A tyrosine on a strand of the target, a DUF4279 domain-containing protein from Alphaproteobacteria, marks this binding site. It shares the surface with several phenylalanines and an aspartate, beside a loop rich in lysine and arginine.

Target sequence: MADMAETIACLRIFGDDLDPDEMTKLLGCSPTASARKGDVRAKKFKERTGRWQLQADVRVPGDLNGQLKEIFAKLVCDIDVWKRVTTHYECDVFCGLFMSEVNEGIELDPSILLMLGSRGIQLGLDIYGPIAKLSDHSEEVFGA

Starting minibinder, 86 residues: MTEEELKRAISRIILDLLGVDDEEVFEELLGSIESVEVYEDESGKEYYYGRYSSDTSEEVRRLLNRKRAQDRNVGFTEEELEEYLD

Here is the predicted structure of the unmutated complex.
Amino acid sequence: MADMAETIACLRIFGDDLDPDEMTKLLGCSPTASARKGDVRAKKFKERTGRWQLQADVRVPGDLNGQLKEIFAKLVCDIDVWKRVTTHYECDVFCGLFMSEVNEGIELDPSILLMLGSRGIQLGLDIYGPIAKLSDHSEEVFGA
Amino acid sequence: MTEEELKRAISRIILDLLGVDDEEVFEELLGSIESVEVYEDESGKEYYYGRYSSDTSEEVRRLLNRKRAQDRNVGFTEEELEEYLD
Repeated sequence: MADMAETIACLRIFGDDLDPDEMTKLLGCSPTASARKGDVRAKKFKERTGRWQLQADVRVPGDLNGQLKEIFAKLVCDIDVWKRVTTHYECDVFCGLFMSEVNEGIELDPSILLMLGSRGIQLGLDIYGPIAKLSDHSEEVFGA
Repeated sequence: MTEEELKRAISRIILDLLGVDDEEVFEELLGSIESVEVYEDESGKEYYYGRYSSDTSEEVRRLLNRKRAQDRNVGFTEEELEEYLD
């Protein structure tokens, strides 16, 4: 199986009443990003909802299984806690998949699929194929 | 707002949220938008978002992925976009 060129994985939790400090205590790990509804982000943008996010280290080449293990190894493993979280808040793991070849594949371990499913966490895939050929004078150098 | 104003505001707010202050990146992101689409939520609030060309560069695709990771919604309200017309 050819490796995906790069993968990104980020656990995300959203809700209007989300308090990042309380979520951190509940999950047992500090987030890589968080906000309360109404917080100002950047210059002028106001957060539409509360959020708590934990992003794994980017993998080059891609390793989505490793990223999901990294994320959930840091977090509470009590399924009843997760059921309360996913019943009240919107939760997913948002994954960026960047291809470099016309077709590439990815495999998720059964234990990873069980981990997401037992917690009620949605898997989201944002997939980017290889880009179209660039039109410039260097095309012959690259074997155009 | 005109479509051109929307494209510029969408591009500015995306880069601001990503902490990118680079006019060449702005022009590339702006130039990648084919059209501005709108959807309406249950309360009647409208959200504007860019539809990007199939030849959008790898750099812009990475920016779009980073922005999508921050928020589930891809679009912005007119009020949010008006803050980025200055």

Every structure and binding outcome here is a prediction from a modeled interface, and none is measured. Initially, binder helix 3 lies across target Phe94, Phe98, Asp126 and Tyr128, while helices 1 and 4 meet the target loop spanning Arg41 to Arg48. Each round mutates the parent sequence, meaning the best binder so far, and mutations are carried forward only when they improve on it.

Round 1 combines p.Leu64Asn, p.Asn65Gly and p.Arg72Tyr, and the predicted effect is neutral. Binder Gly65 loses the hydrogen bonds to target Asp126 and Tyr128 and only grazes the nearby rings. Binder Tyr72 stays against target Phe14 but cannot form the salt bridge to Glu90. The contacts do not explain why these losses are tolerated.

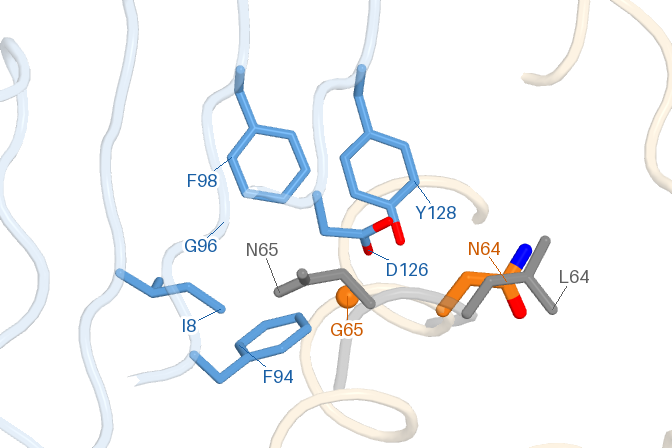
Mutations p.Asn65Gly and p.Leu64Asn near target Phe98, Asp126 and Tyr128, with old side chains gray, new ones orange and target residues blue. Dashes in these pictures mark polar contacts in a single prediction; the text follows the consensus of the predictions, so the two can differ.

Round 2 introduces p.Arg72Lys, p.Glu80Lys and p.Glu83Tyr, with a strongly negative predicted effect. The variant cannot be placed reliably on the target, so its contacts are unknown. In the parent sequence, Glu80 pairs with target Arg48, and a lysine there might be repelled, but no mutation can be singled out.

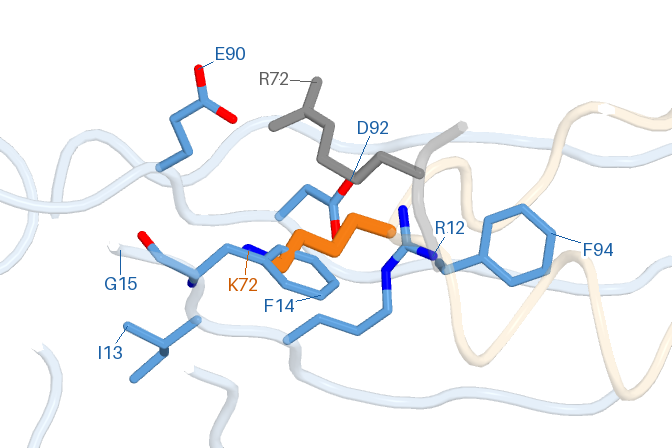
Mutation p.Arg72Lys, superimposed on the earlier design's pose, near target Arg12, Phe14 and Glu90.

In round 3, p.Glu83Gln alone leaves predicted binding essentially unchanged. Glutamine preserves the hydrogen bond to target Lys44, which comes from the binder's backbone and so needs no charged side chain.

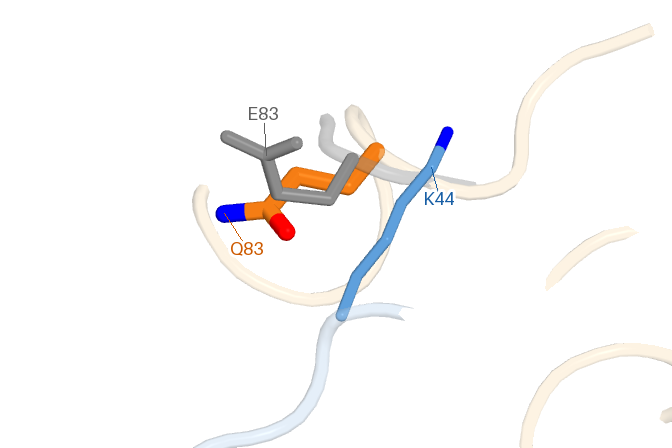
Mutation p.Glu83Gln beside target Lys44.

Round 4 makes p.Asn65His, and the predicted effect is positive. Histidine keeps the asparagine's hydrogen bonds to target Asp126 and Tyr128 and its packing against Phe98 and Tyr128, while also reaching Ile8, Phe94 and Gly96. Its ring probably fills this largely nonpolar patch better while still offering the aspartate a polar partner. His65 enters the parent sequence.

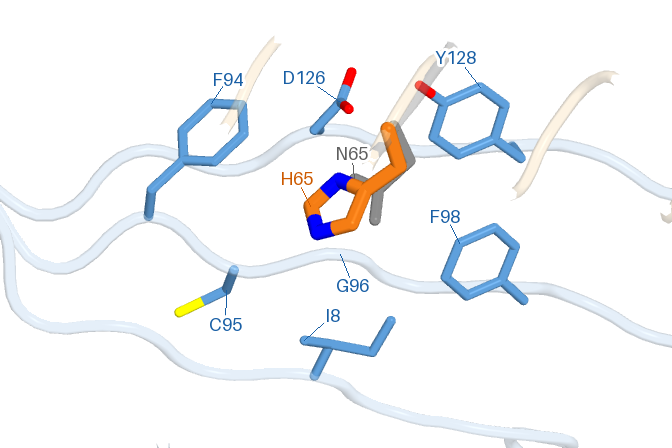
Mutation p.Asn65His among target Ile8, Phe94, Gly96, Phe98, Asp126 and Tyr128.

For p.His65Ser, p.Asp71Glu and p.Arg72Pro in round 5, the predicted effect is negative. The small serine retains contact only with target Phe98 and Tyr128, and the proline gives up the salt bridge to target Glu90. Binder Glu71 adds a salt bridge to target Arg48, apparently too little to compensate.

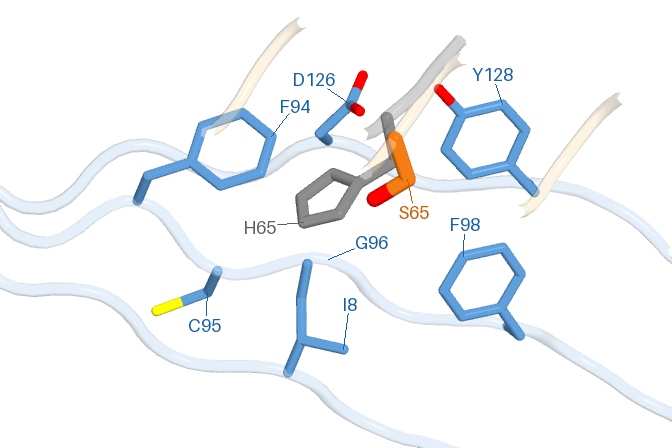
Mutation p.His65Ser facing target Phe94, Phe98, Asp126 and Tyr128.

Round 6 brings together p.Asp16Glu, p.Ala69Pro and p.Arg72Pro, and the predicted effect is strongly negative. Binder Glu16 no longer rests against target Lys43, and Pro72 again forfeits the pairing with target Glu90. Binder Pro69 loses the backbone hydrogen bond to target Arg12. Proline lacks an amide hydrogen and restricts the backbone, so it may suit this segment poorly, although neither proline is tested alone.

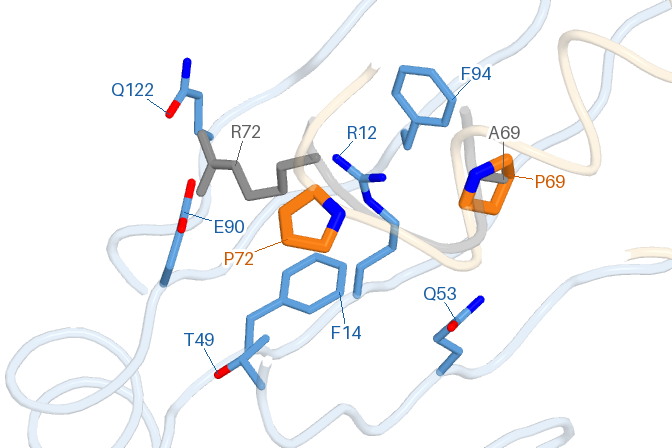
Mutations p.Ala69Pro and p.Arg72Pro with target Arg12, Phe14, Gln53, Glu90 and Phe94.

Round 7 tests p.Ala69Met, whose predicted effect is neutral. Methionine keeps the contacts with target Arg12 and Phe94 and extends to Cys10 and Gln55, but the backbone hydrogen bond to target Gln53 disappears. The gain and loss may offset each other.

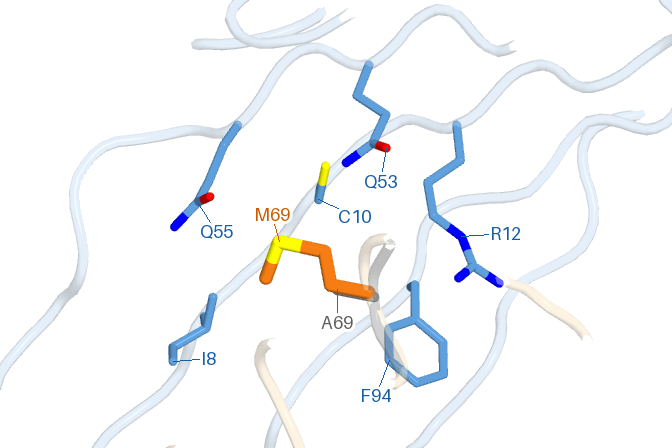
Mutation p.Ala69Met near target Cys10, Arg12, Gln53, Gln55 and Phe94.

With p.Asp71Glu in round 8, predicted binding stays about level. The longer acid moves its salt bridge from target Arg41 to Arg48 and gains a backbone hydrogen bond to target Arg12, while binder Asp16 loses its hydrogen bond to target Lys43. This looks like an even exchange, and suggests that the decline in round 5 owes more to the serine or proline.

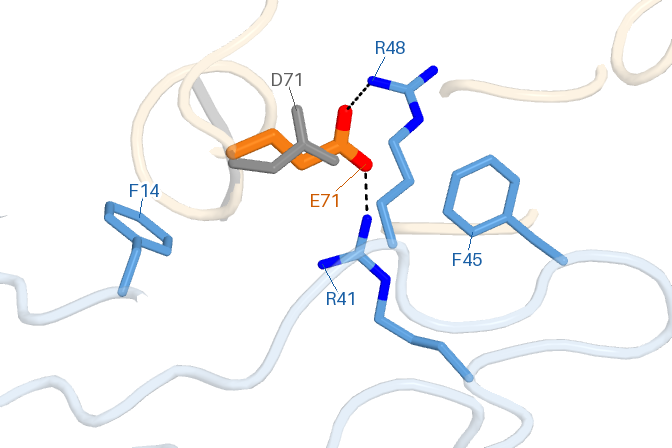
Mutation p.Asp71Glu with target Phe14, Arg41, Phe45 and Arg48.

Round 9 combines p.Asp21Asn, p.Leu64Ile and p.Glu79Asp, for a positive predicted effect. Binder Ile64 sits against target Tyr128, which leucine only brushes, perhaps because the branch nearer the backbone fits the ring better. Binder Asp79 grazes target Lys44, and Asn21 makes no lasting contact. Elsewhere, binder Glu83 gains a salt bridge to target Lys44 and binder Tyr84 meets target Lys43, while helix 1 loses some contact with that loop. The contributions cannot be separated, and all three mutations join the parent sequence.

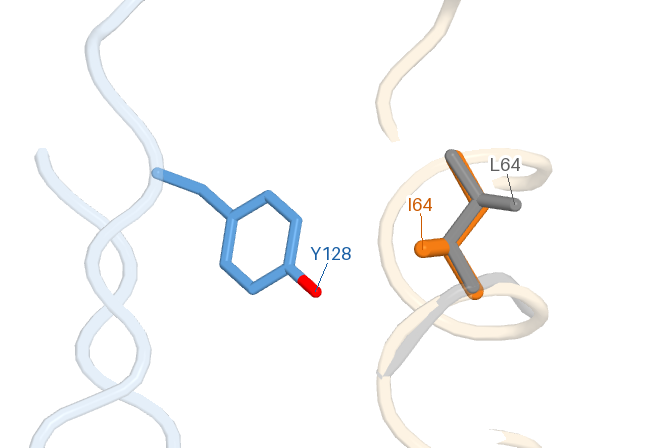
Mutation p.Leu64Ile beside target Tyr128.

In round 10, p.Arg61Tyr, p.Ala69Glu and p.Glu83Lys have a negative predicted effect. Binder Tyr61 stays on target Tyr128 but loses Ile131 and the hydrogen bond to Gly129. Binder Glu69 trades a hydrogen bond with target Gln53 for one with Gln55, placing a charge beside Cys10 and Phe94. Binder Lys83 cannot form the salt bridge to target Lys44. Added charge at a nonpolar patch, or positive charge at the basic loop, could be responsible.

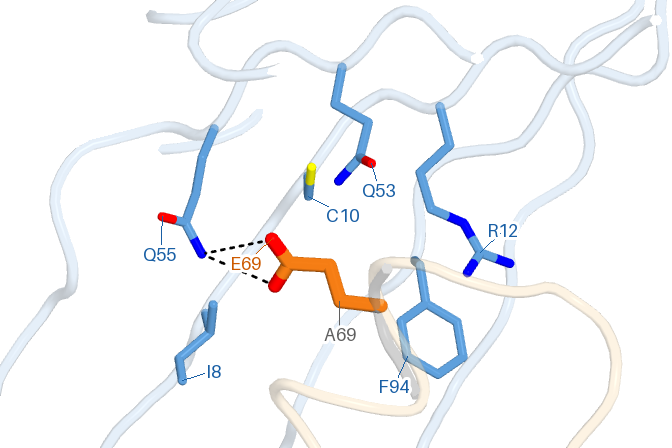
Mutation p.Ala69Glu among target Cys10, Arg12, Gln53, Gln55 and Phe94.

Round 11 introduces p.Ile13Leu, p.Arg61Asn and p.Lys67Arg, and their predicted effect is positive. The contacts offer little explanation. Binder Leu13 only skims target Ala42 and Phe45, binder Asn61 keeps target Tyr128 but loses Gly129 and Ile131, and binder Arg67 approaches the like charges of target Arg41 and Arg48. The clearest gain is a restored backbone hydrogen bond from binder Gln70 to target Gln53. The parent sequence takes all three mutations.

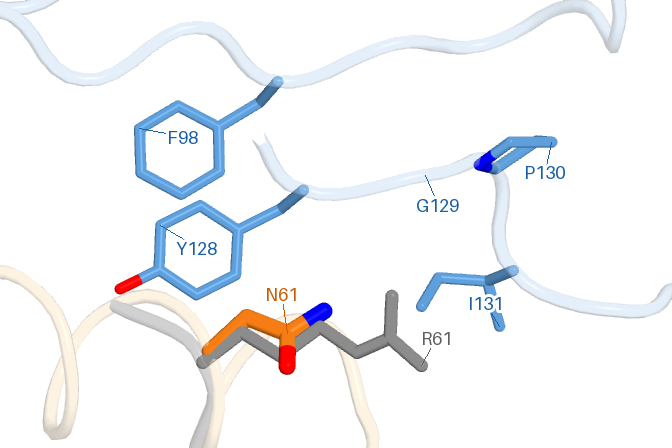
Mutation p.Arg61Asn near target Tyr128, Gly129 and Ile131.

For p.Glu58His, p.Ile64Lys and p.Ala69Leu in round 12, the predicted effect is neutral. Binder His58 adds a hydrogen bond to target Glu6 and contact with Phe98, the lysine still lies along target Tyr128, and the leucine reaches target Cys10. Binder Gln70 loses its bond to target Gln53, which may counter these additions.

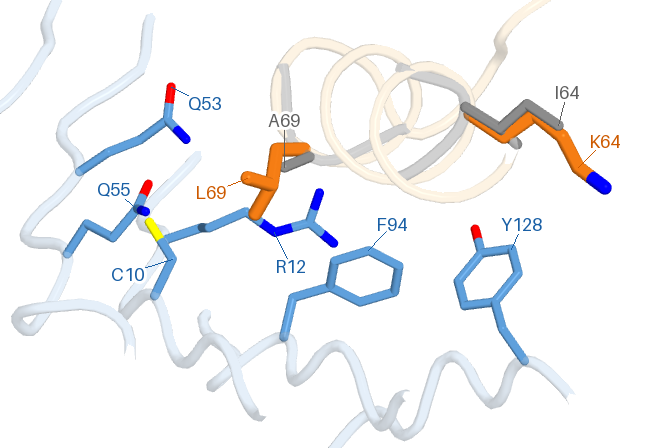
Mutations p.Ala69Leu and p.Ile64Lys with target Cys10, Gln53, Phe94 and Tyr128.

Round 13 applies p.Gly75Glu, p.Glu80Gly and p.Tyr84Glu, with a negative predicted effect. Binder Glu75 and Glu84 form salt bridges to target Arg48 and Lys43, respectively. However, Gly80 has no side chain to meet target Phe45 or Arg48, and binder Phe76 and Tyr47 also lose their packing against those residues. Charge pairs on an exposed loop may be a poor substitute for that close fit.

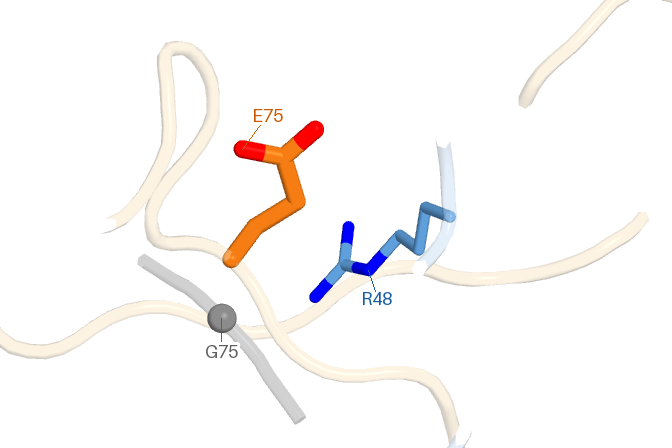
Mutation p.Gly75Glu beside target Arg48.

In round 14, p.Ile64Arg, p.Gln70Asn and p.Glu83Leu make no appreciable difference to predicted binding. The arginine maintains contact with target Tyr128, and the asparagine leaves target Arg41 but still hydrogen bonds to Gln53. The leucine keeps the backbone bond to target Lys43 and the packing against Lys43 and Lys44, suggesting that the lost salt bridge is dispensable here.

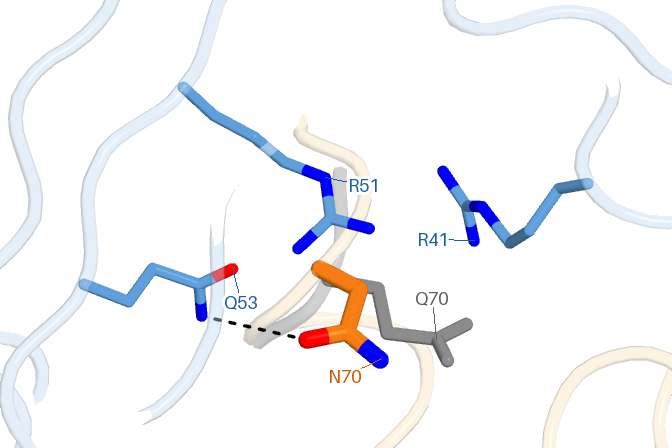
Mutation p.Gln70Asn near target Arg41, Arg51 and Gln53.

Round 15 makes p.Asn61Thr, p.Arg62Glu and p.Glu83Asp, and the predicted effect is negative. Threonine preserves contact with target Tyr128, but binder Glu62 now faces target Glu6 with a like charge where arginine forms a salt bridge. The shorter binder Asp83 still pairs with target Lys44 but loses Lys43. Repulsion is a plausible cause, though it is not isolated.

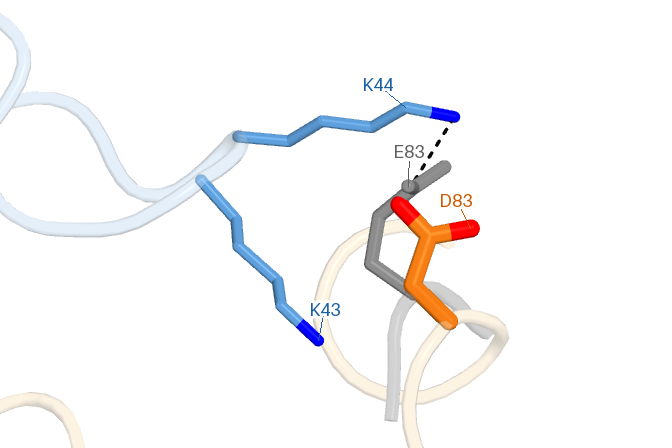
Mutation p.Glu83Asp with target Lys43 and Lys44.

Round 16 combines p.Glu5Gln, p.Lys45Glu and p.Asn73Asp, for a neutral predicted effect. Binder positions 5 and 45 have no persistent target contact before or after, and position 73 loses only a glancing touch on target Arg48. Binder Arg68 also stops packing against target Asp126, without evident cost.

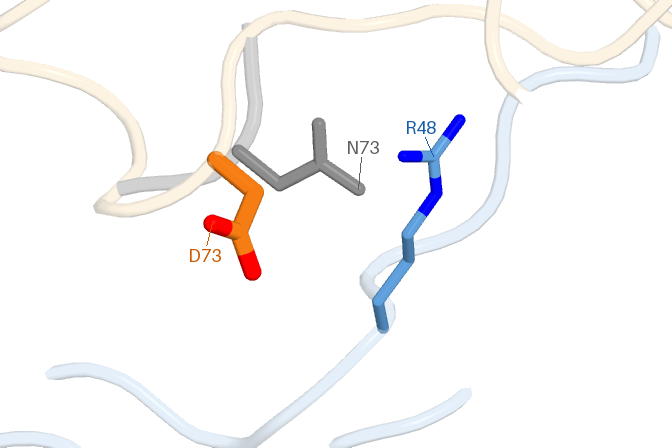
Mutation p.Asn73Asp near target Arg48.

With p.Glu82Pro in round 17, the predicted effect is again neutral. Neither residue engages the target consistently. Proline often disrupts helices, but may be tolerated this close to the binder's C terminus.

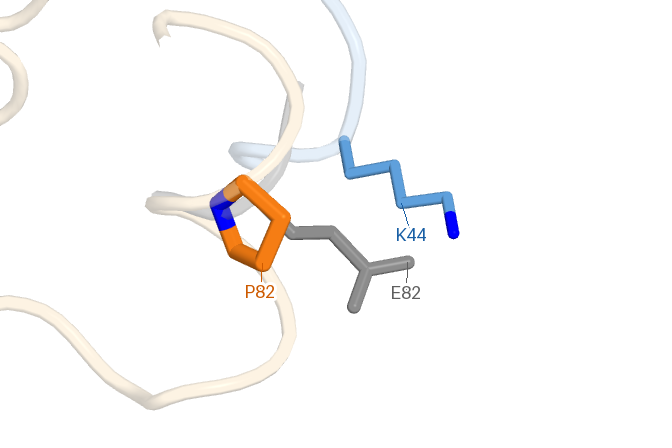
Mutation p.Glu82Pro near target Lys44.

In round 18, p.Tyr47Glu, p.His65Ile and p.Arg68Gln give a negative predicted effect. Binder Glu47 replaces packing against target Arg48 with a salt bridge. Binder Ile65 touches target Ile8, Phe98 and Tyr128 but loses Phe94, Gly96 and the histidine's hydrogen bonds. Since binder Gln68 also drops the salt bridge to target Asp126, that acid may be left poorly compensated within the interface.

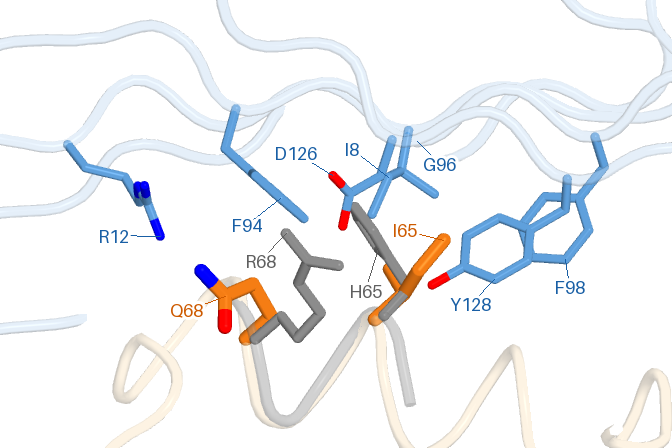
Mutations p.His65Ile and p.Arg68Gln among target Arg12, Phe94, Phe98, Asp126 and Tyr128.

Round 19 introduces p.Leu17Phe, p.His65Phe and p.Arg68Gln, and the predicted effect is negative. Binder Phe17 keeps the leucine's contacts and adds a backbone hydrogen bond to target Arg41. Binder Phe65 covers the histidine's patch plus target Cys95, but cannot hydrogen bond to target Asp126, to which binder Gln68 offers a neutral hydrogen bond in place of a salt bridge. Broader packing seems not to repay weaker pairing with this acid, although the mutations are not separated.

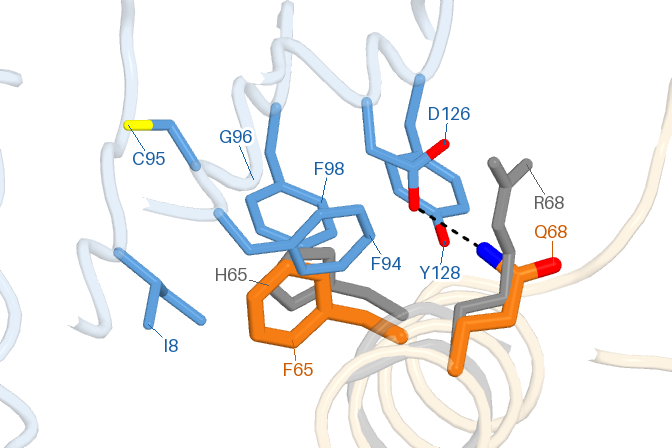
Mutations p.His65Phe and p.Arg68Gln with target Phe94, Cys95, Phe98, Asp126 and Tyr128.

The best design overall is the parent sequence established in round 11, carrying p.Ile13Leu, p.Asp21Asn, p.Arg61Asn, p.Leu64Ile, p.Asn65His, p.Lys67Arg and p.Glu79Asp. Its predicted binding is far better than that of the starting design, and its interface is modeled with confidence.

Final sequence: MTEEELKRAISRLILDLLGVNDEEVFEELLGSIESVEVYEDESGKEYYYGRYSSDTSEEVNRLIHRRRAQDRNVGFTEDELEEYLD

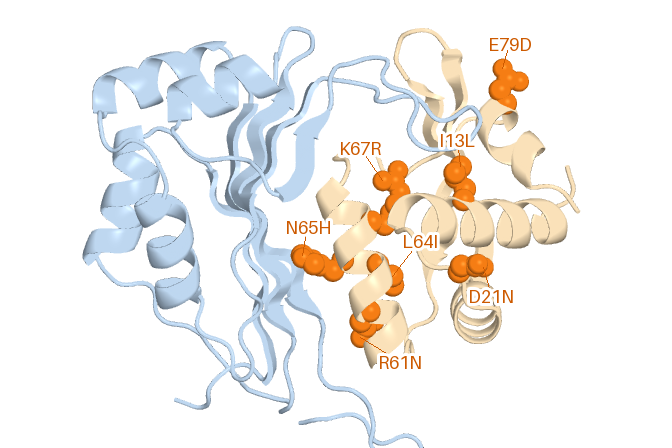
The whole final complex, with the target pale blue, the binder pale orange and side chains that differ from the start as orange spheres.

Against this target, the predictions favor a helix that covers Phe94, Phe98 and Tyr128 while supplying polar partners to the neighboring acids. Histidine at binder position 65 does both, and is the only improvement traced to a single mutation. Binder Arg62 and Arg68 complement target Glu6 and Asp126, though the support for them comes from combined mutations. Binder position 64 can meet target Tyr128 with isoleucine, lysine or arginine. Position 69 accepts alanine, methionine or leucine, each preserving the backbone bond to target Arg12, and position 72 accepts arginine or tyrosine against target Phe14.

At the target's basic loop, the predictions favor keeping binder Leu17, Phe76 and Glu80 around target Phe45, and binder Tyr47 and Glu80 against target Arg48. Binder position 71 accepts either acid, and position 83 accepts glutamate, glutamine or leucine. Extra salt bridges to this loop bring no evident predicted gain. The features to avoid, all inferred from combined mutations, are proline at binder positions 69 and 72, an acid at 62 or 69, lysine at 80 or 83, removal of the Glu80 side chain, and joint replacement of the histidine and arginine that engage target Asp126.